# Mutating a nanobody against a bacteriocin immunity protein

The target is a bacteriocin immunity protein from Lactobacillales, or possibly one domain of it. The site is a helical surface mixing charged, polar and nonpolar side chains.

Target sequence: MMESQKAEEMMDQISQAYGDKEIQELPEVQKFLLVNAQLLEKTEACGLVATKICKEIALYAFSHQRSFPKALGELHSQLKHEAMKYDATAMAAILLPVWF

Starting nanobody sequence: QVQLVESGGGLVQAGDSLRLSCAASGLTLSDYNMGWFRQAPGREREFVASIRKSGRTLYGTDSVKGRFAISRDNAKNTMYLQMNSLKPEDTAVYYCAALGILTIGYDALYWGQGTQVTVSS

A model of the two together, with the target as the first chain:
């Protein structure tokens, strides 16, 4: 897949999570999705963006066990392989807690 | 002055096809991500389909993806939504929009006024 095509696919994945009804009620989640969408548009740095988003999702999941949005889990699943390719040494920081 | 004008709506029978058009003035469609949204009475506006500047398309649900096709004609500065195998649940006001980075409507820059689609059983 061409790098620009990968960036567009990733933007679509971020957009679908951003539009999720549950996520629409969570301003802090919307904020980190939007900031990273802007970074992706500017740089097309798919690995960096996937890593940043997966780290934010993992942190959110740790603090919100009972209220974790399904759409964030889906987004994490979509991005984790790209994130792991970019920075394999950060695996613990981007994995979801074992209780999910 | 930016204006988006939808057309092509109407009353049809289940199983019929319709093609909606969104004619733009005051902006060049190929410079924007563009989208179609719909709102049924008593429901929230929902994402139907989008087309990025690059031509990459995105659809809101599996049901729509198999039946609807978004396209554009840059020479006519017009976007289309081909709707096939229409169902009563497709009854809604359909809106076109010029979008920002996220193709979900909450970051829409411009909206059309809508065109009614009614599908009878």
């Amino acid at each position: 897949m061409m790098e620009s095509q990968k960036a567009e696919e990733m933007m679509d994945q971020i957009s679908q999570a951003y539009g999720d009804k549950e996520i629409q009620e969570l301003p802090e989640v919307q904020k980190f999705l939007l900031v990273n969408a802007q970074l992706l548009e500017k740089t097309e740095a798919c690995g960096l963006v996937a890593t940043k988003i997966c780290k934010e999702i993992a942190l959110y999941a740790f603090s919100h066990q009972r209220s974790f949005p399904k759409a964030l889990g889906e987004l994490h699943s979509q991005l984790k392989h790209e994130a792991m390719k970019y920075d394999a040494t950060a695996m613990a920081a981007i994995l979801l807690p074992v209780w999910f | 002055q930016v204006q988006l004008v939808e057309s092509g709506g109407g009353l049809v029978q289940a199983g019929d096809s319709l093609r909606l058009s969104c004619a733009a003035s005051g902006l060049t469609l190929s410079d924007y991500n563009m989208g179609w949204f719909r709102q049924a009475p008593g429901r929230e506006r929902e994402f139907v389909a989008s087309i990025r500047k690059s031509g990459r398309t995105l659809y809101g649900t599996d049901s729509v993806k198999g039946r609807f096709a978004i396209s554009r004609d840059n020479a006519k500065n017009t976007m289309y939504l081909q709707m096939n195998s229409l169902k009563p649940e497709d009854t809604a006001v359909y809106y076109c929009a010029a979008l920002g980075i996220l193709t979900i409507g909450y970051d829409a820059l411009y909206w059309g006024q809508g065109t009614q689609v009614t599908v009878s059983s």

Numbering runs sequentially along each chain, without an antibody scheme. Binder positions 52–59 lie in CDR2 and 101–106 in CDR3. All structures and effects here come from a structural model, so they are plausible predictions that no experiment has checked.

Each mutant is made from, and compared with, the reference: the best design so far, initially the starting nanobody.

## L58S, Y59D, L102S

Binder L58 rests on target D12, Y59 grazes target Q16, and L102 lies against target S15 and Y18. What happens when all three become small and polar?

Prediction: The mutant ranks lower and has no reliable placement. Lost nonpolar packing is a plausible cause, though no single mutation can be blamed.

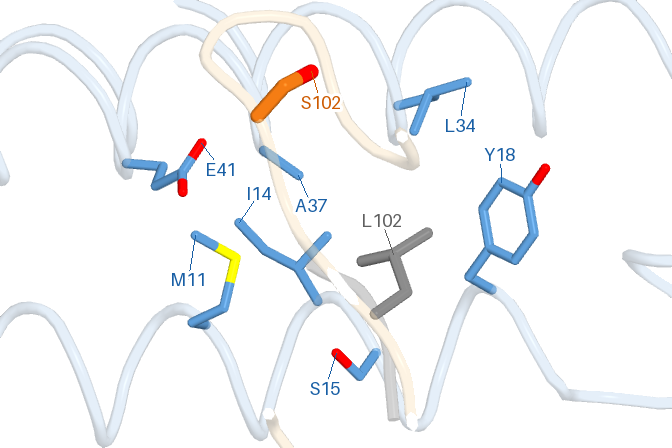
L102S overlaid on the reference pose near target S15 and Y18, with the old side chain gray, the new orange and target residues blue. Each close-up shows one of several predicted models, with close polar atoms joined by dashes; a bond that most other predictions lack is treated as absent in the text.

## L58I

Binder L58 leans on target D12. How does its isomer compare?

Prediction: Isoleucine is predicted to weaken binding, and the pose becomes uncertain. Size and hydrophobicity are similar, so branching next to the backbone may fit poorly here.

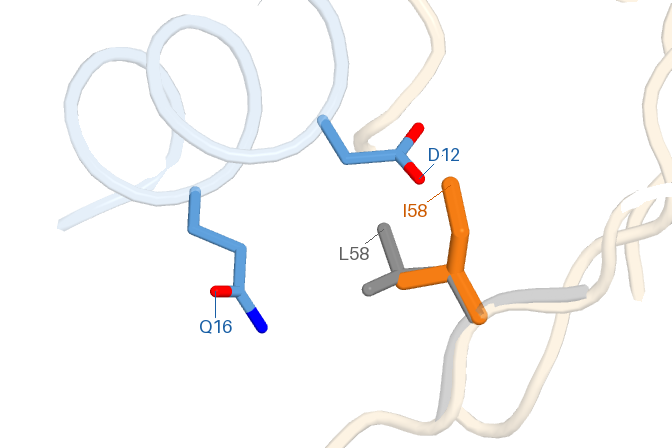
L58I overlaid on the reference pose, with target D12 and Q16.

## K53R, T103L, Y106P

Binder K53 has no consistent partner, T103 brushes target S15, and Y106 sits against target Q24. What do these mutations do together?

Prediction: The mutant comes out ahead and becomes the reference. Binder R53 reaches target M1, while L103 skims target D12 and S15, and P106 only grazes target Q24. Binder I104 leaves target S15, R52 hydrogen-bonds to it, and L102 adds target I14 and A37. CDR3 may be seated better, but the credit cannot be divided.

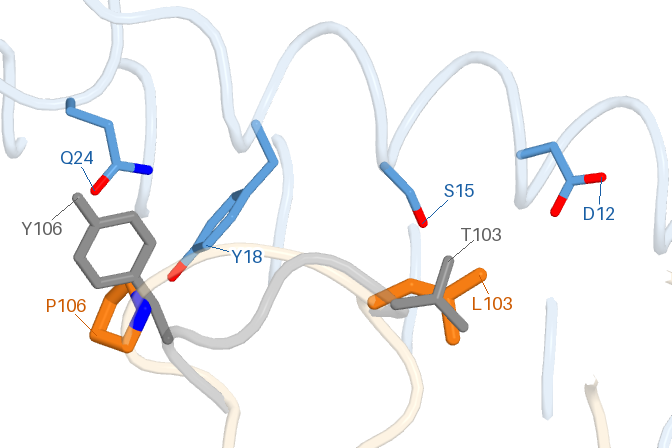
Y106P and T103L with target D12, S15, Y18 and Q24.

## R53K, L103I, P106Y

Binder R53 touches target M1, L103 skims target D12 and S15, and P106 grazes target Q24. What if two revert and 103 becomes isoleucine?

Prediction: The rank is about the same, so the reference stays. Binder Y106 regains its packing on target Q24, while the M1 contact and binder R52's hydrogen bond to target S15 disappear. Since this mutant differs from the start only at 103, a nonpolar residue there may explain the earlier gain.

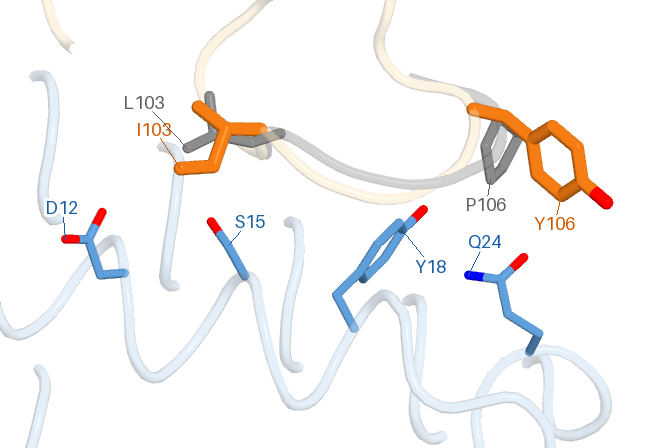
P106Y and L103I with target D12, S15, Y18 and Q24.

## R53M

Binder R53 lies against target M1. What is the effect of a long, uncharged replacement?

Prediction: Methionine is disfavored by the calculation, which finds no dependable pose. Lysine and arginine both appear acceptable, so positive charge may help near this acidic surface.

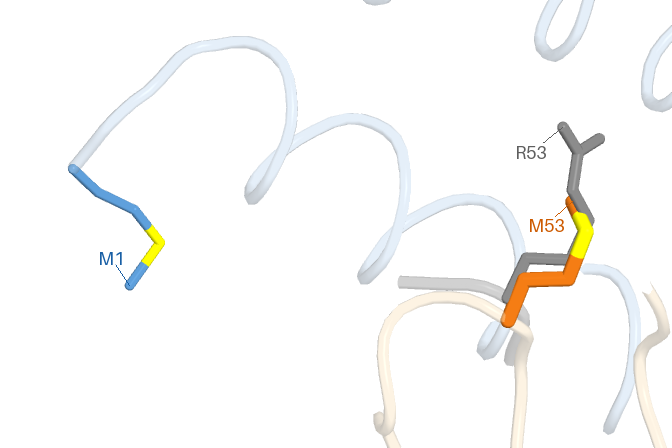
R53M with target M1.

## S54N, L58F, L103I

Binder S54 hydrogen-bonds to target E8, L58 rests on target D12, and L103 skims target D12 and S15. How does this combination fare?

Prediction: It ranks far lower, without a trustworthy pose. I103 appeared in a neutral mutant earlier, so suspicion falls on the larger CDR2 side chains.

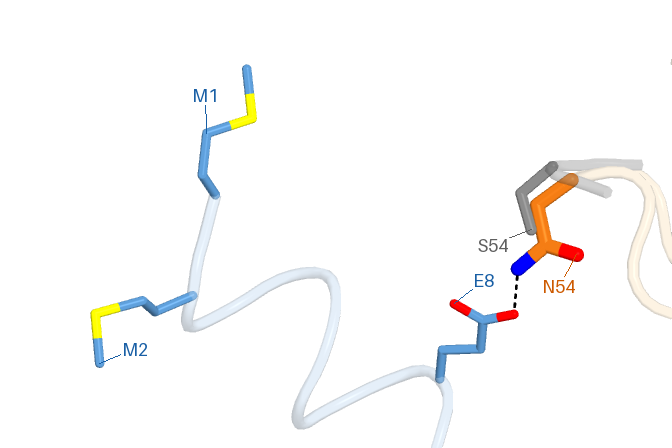
S54N with target M1, M2 and E8.

## R53K, I101Y, I104T

Binder R53 touches target M1, I101 lies across target A37, Q38 and E41, and I104 now meets target G19. What follows from these substitutions?

Prediction: Predicted affinity is higher, making this the reference. Binder Y101 keeps the old partners and adds target M11, T104 moves onto target Y18, and K53 has no regular partner. Binder R52 trades its S15 hydrogen bond for packing on target E8, and L102 loses target I14 and L34. Reaching nonpolar M11 may help, although no mutation is isolated.

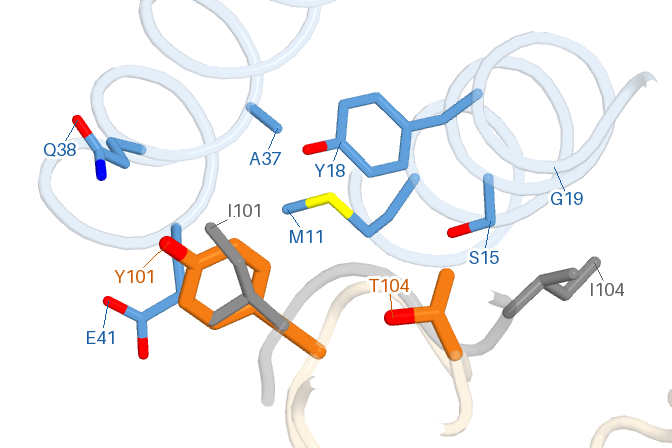
I101Y and I104T with target M11, Y18, G19, A37, Q38 and E41.

## R52Y, R56L, T104E

Binder R52 and R56 both form salt bridges with target D12, and T104 contacts target Y18. What results from these changes in charge?

Prediction: The mutant falls far behind, and the model cannot place it reliably. Removing both positive partners of D12 while adding an acid probably spoils the charge match.

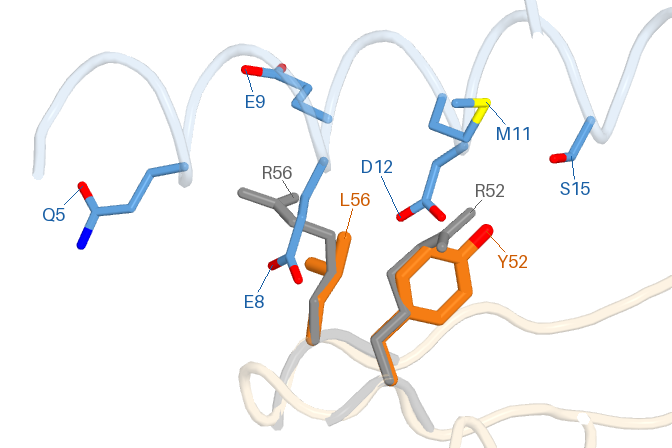
R52Y and R56L overlaid on the reference pose, with target E8, E9 and D12.

## R52K, R56Y, Y59H

Binder R52 and R56 pair with target D12, while Y59 grazes target Q16. How does a mutant with one lysine in place of that pair compare?

Prediction: Predicted affinity is much lower, and the pose is unresolved. Lysine may be unable to replace arginine's broad hydrogen-bonding group, though either other mutation could be responsible.

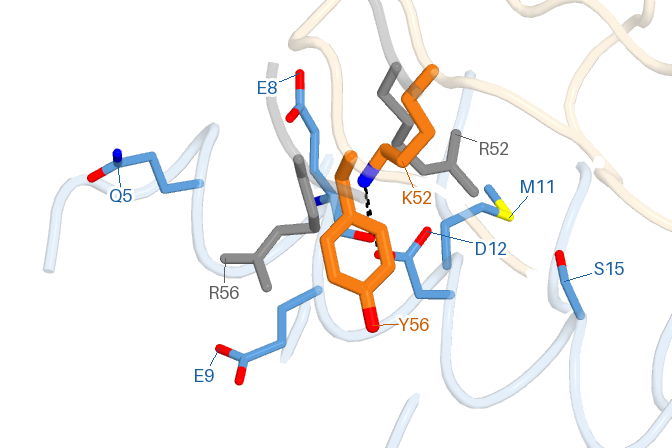
R52K and R56Y with target E8, E9, M11 and D12.

## S54R, L58Y, L102K

Binder S54 hydrogen-bonds to target E8, and L58 covers target D12 and Q16. Binder L102 contacts target S15, Y18 and A37, its backbone hydrogen-bonding to S15. What do two added positive charges and a ring do?

Prediction: They are strongly disfavored, leaving no credible pose. Charge alone seems insufficient: lysine enters a largely nonpolar patch, and the CDR2 replacements may cause crowding.

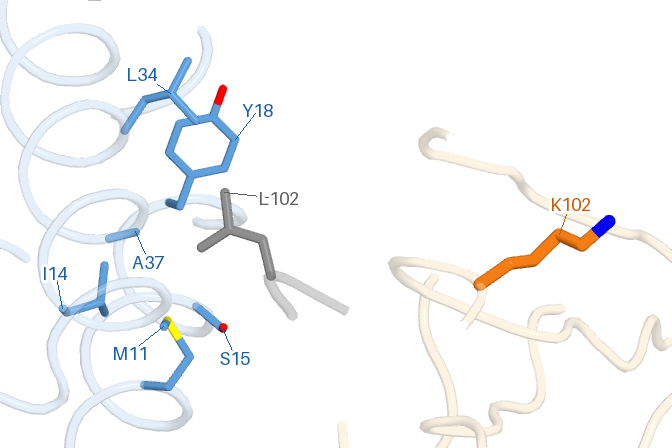
L102K overlaid on the reference pose, with target I14, Y18, L34 and A37.

## R56T, L58V, Y101V

Binder R56 bridges to target D12, L58 covers target D12 and Q16, and Y101 spans target M11, A37, Q38 and E41. What if all three shrink?

Prediction: The mutant ranks far lower, and its pose shifts. Binder V101 keeps the same partners, but T56 hydrogen-bonds to target E8 and V58 only grazes target D12. Binder R52 loses packing on target M11 and D12, and L102 loses its backbone hydrogen bond. New salt bridges from binder E44, R52 and K53 to target K21, E8 and E41, respectively, apparently cannot offset the looser hold around D12.

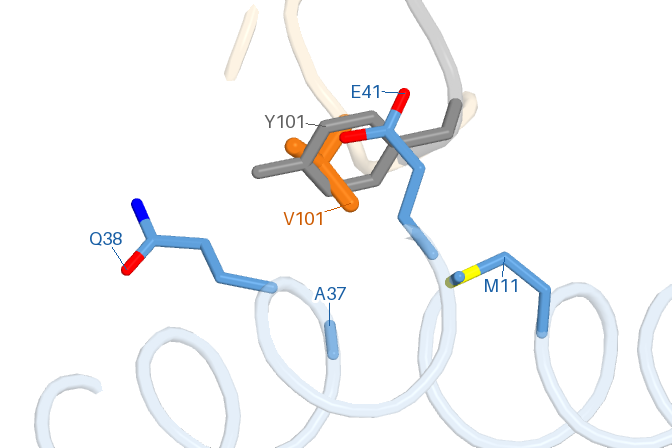
Y101V with target M11, A37, Q38 and E41.

## T104M

Binder T104 sits against target Y18. Does a longer, less polar side chain matter?

Prediction: The calculation shows little difference, and threonine stays. Binder M104 contacts target S15 and G19 instead, while R52 loses packing on target D12 and L102 on target S15. Gains and losses may cancel.

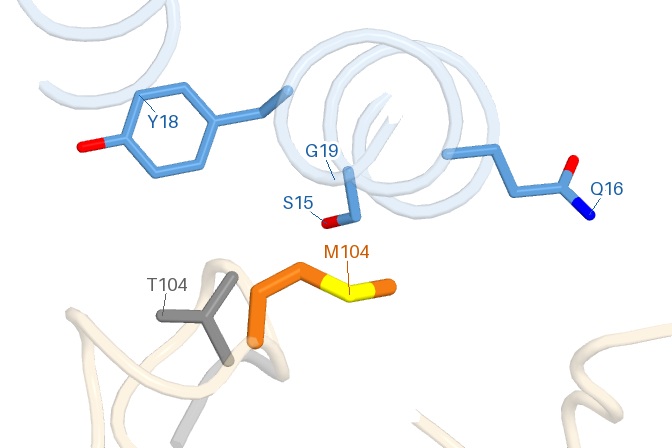
T104M with target S15, Q16, Y18 and G19.

## Y101L

Binder Y101 spans target M11, A37, Q38 and E41. How does leucine compare with the ring?

Prediction: Leucine is predicted to strengthen binding greatly and is carried forward. It keeps the same partners, while binder L102 regains target I14 and L34. Binder R52 recovers its hydrogen bond to target S15 but loses packing on E8 and D12. Leucine probably fills this spot while letting its neighbor settle deeper.

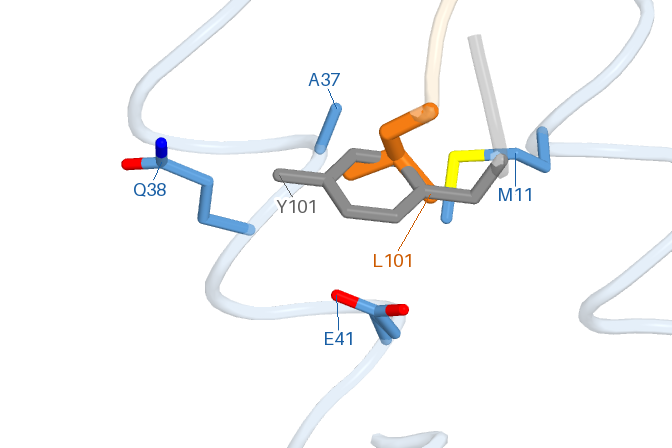
Y101L with target M11, A37, Q38 and E41.

## K53R

Binder K53 lacks a lasting target contact. What does arginine do on its own?

Prediction: The rank is essentially unchanged, so lysine stays. Binder R53 again reaches target M1, a contact that seems to add little.

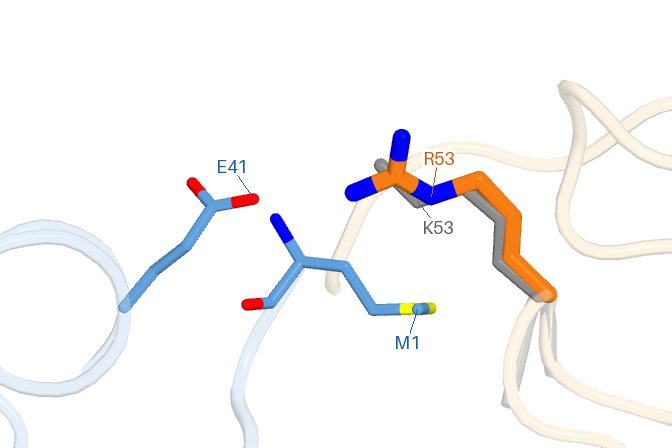
K53R with target M1 and E41.

## Y59R, L101K, L102H

Binder Y59 grazes target Q16, L101 spans target M11, A37, Q38 and E41, and L102 contacts target I14, S15, Y18, L34 and A37. How do polar replacements fare?

Prediction: The mutant comes out far behind, with no convincing placement. Lysine could in principle pair with target E41, but losing both leucines probably sacrifices the main nonpolar packing.

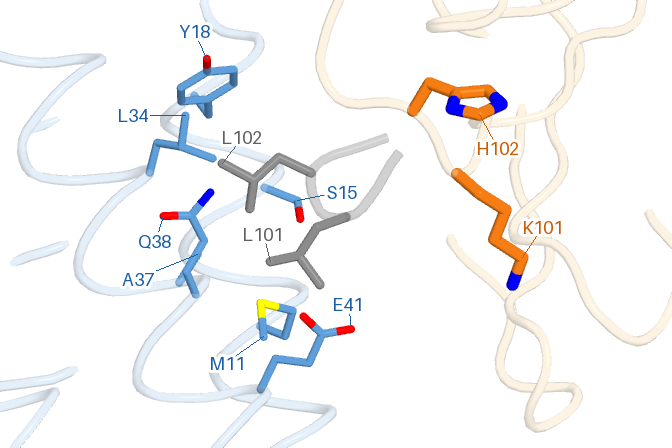
L102H and L101K overlaid on the reference pose, with target M11, Y18, L34, A37 and E41.

## L29I, K53R, T104M

Binder L29, in CDR1, and K53 have no regular partners, while T104 contacts target Y18. What is the combined effect?

Prediction: The mutant is about level with the reference, which stays. Binder I29 finds no partner, R53 touches target M1, M104 covers target S15, Y18 and G19, and P106 gains target Y18. Extra contacts here do not seem to raise predicted affinity.

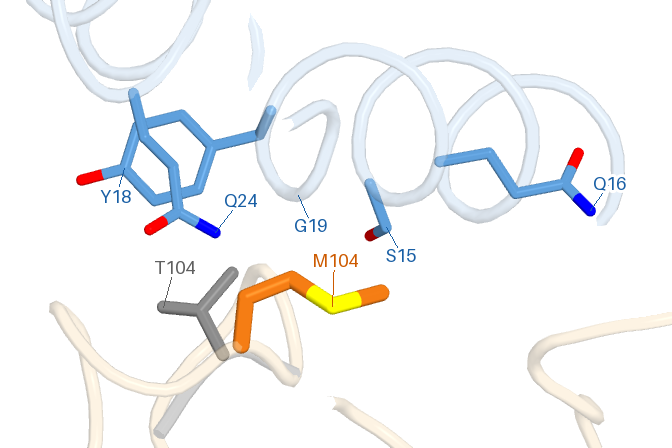
T104M with target S15, Y18 and G19.

## S54L

Binder S54 hydrogen-bonds to target E8. What happens with leucine there?

Prediction: Predicted affinity is much lower. Binder L54 still touches target E8, but probably crowds the carboxylate with a nonpolar group while removing its hydrogen-bond partner.

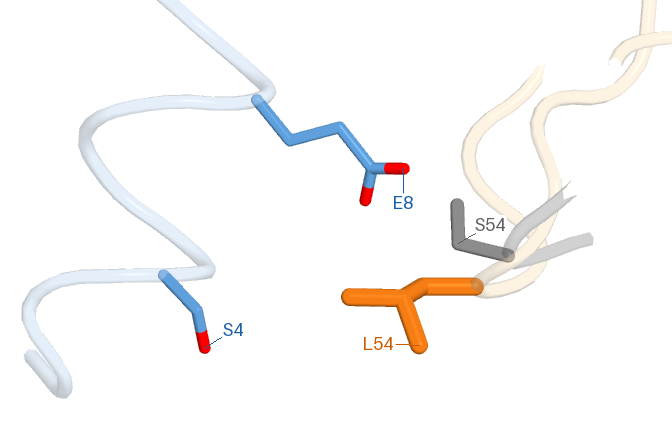
S54L with target S4 and E8.

## The best design and what the target wants

The best design is the Y101L mutant, which differs from the start by I101L, T103L, I104T and Y106P. It ranks far higher than the start, with moderate confidence in its predicted interface.

Final sequence: QVQLVESGGGLVQAGDSLRLSCAASGLTLSDYNMGWFRQAPGREREFVASIRKSGRTLYGTDSVKGRFAISRDNAKNTMYLQMNSLKPEDTAVYYCAALGLLLTGPDALYWGQGTQVTVSS

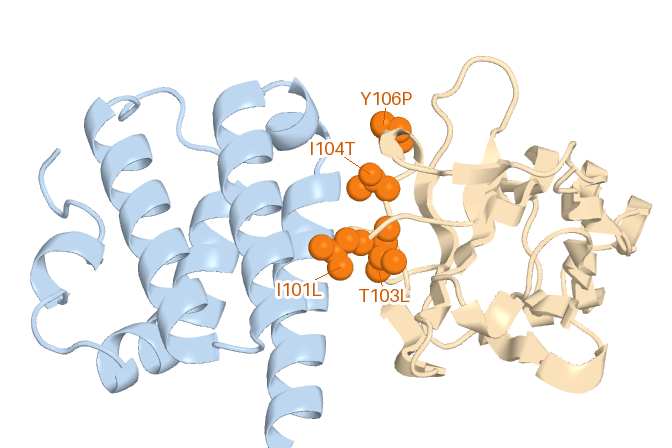
The final complex, with the target pale blue, the binder pale orange and side chains changed from the start as orange spheres.

In CDR2, the predictions favor binder R52 and R56 forming salt bridges with target D12, a small hydrogen-bonding S54 at target E8, and L58 over target D12 and Q16. In CDR3, they favor leucines at 101 and 102, covering the patch around target M11, I14, Y18, L34 and A37, and probably a nonpolar residue at 103. Binder position 53 accepts lysine or arginine, and 104 and 106 appear more forgiving.

The calculation disfavors leucine at 54, isoleucine at 58 and methionine at 53, and prefers leucine to tyrosine at 101. It also argues against replacing the CDR2 arginines at 52 and 56 or putting polar side chains at 101 and 102, although that evidence comes only from combined mutations.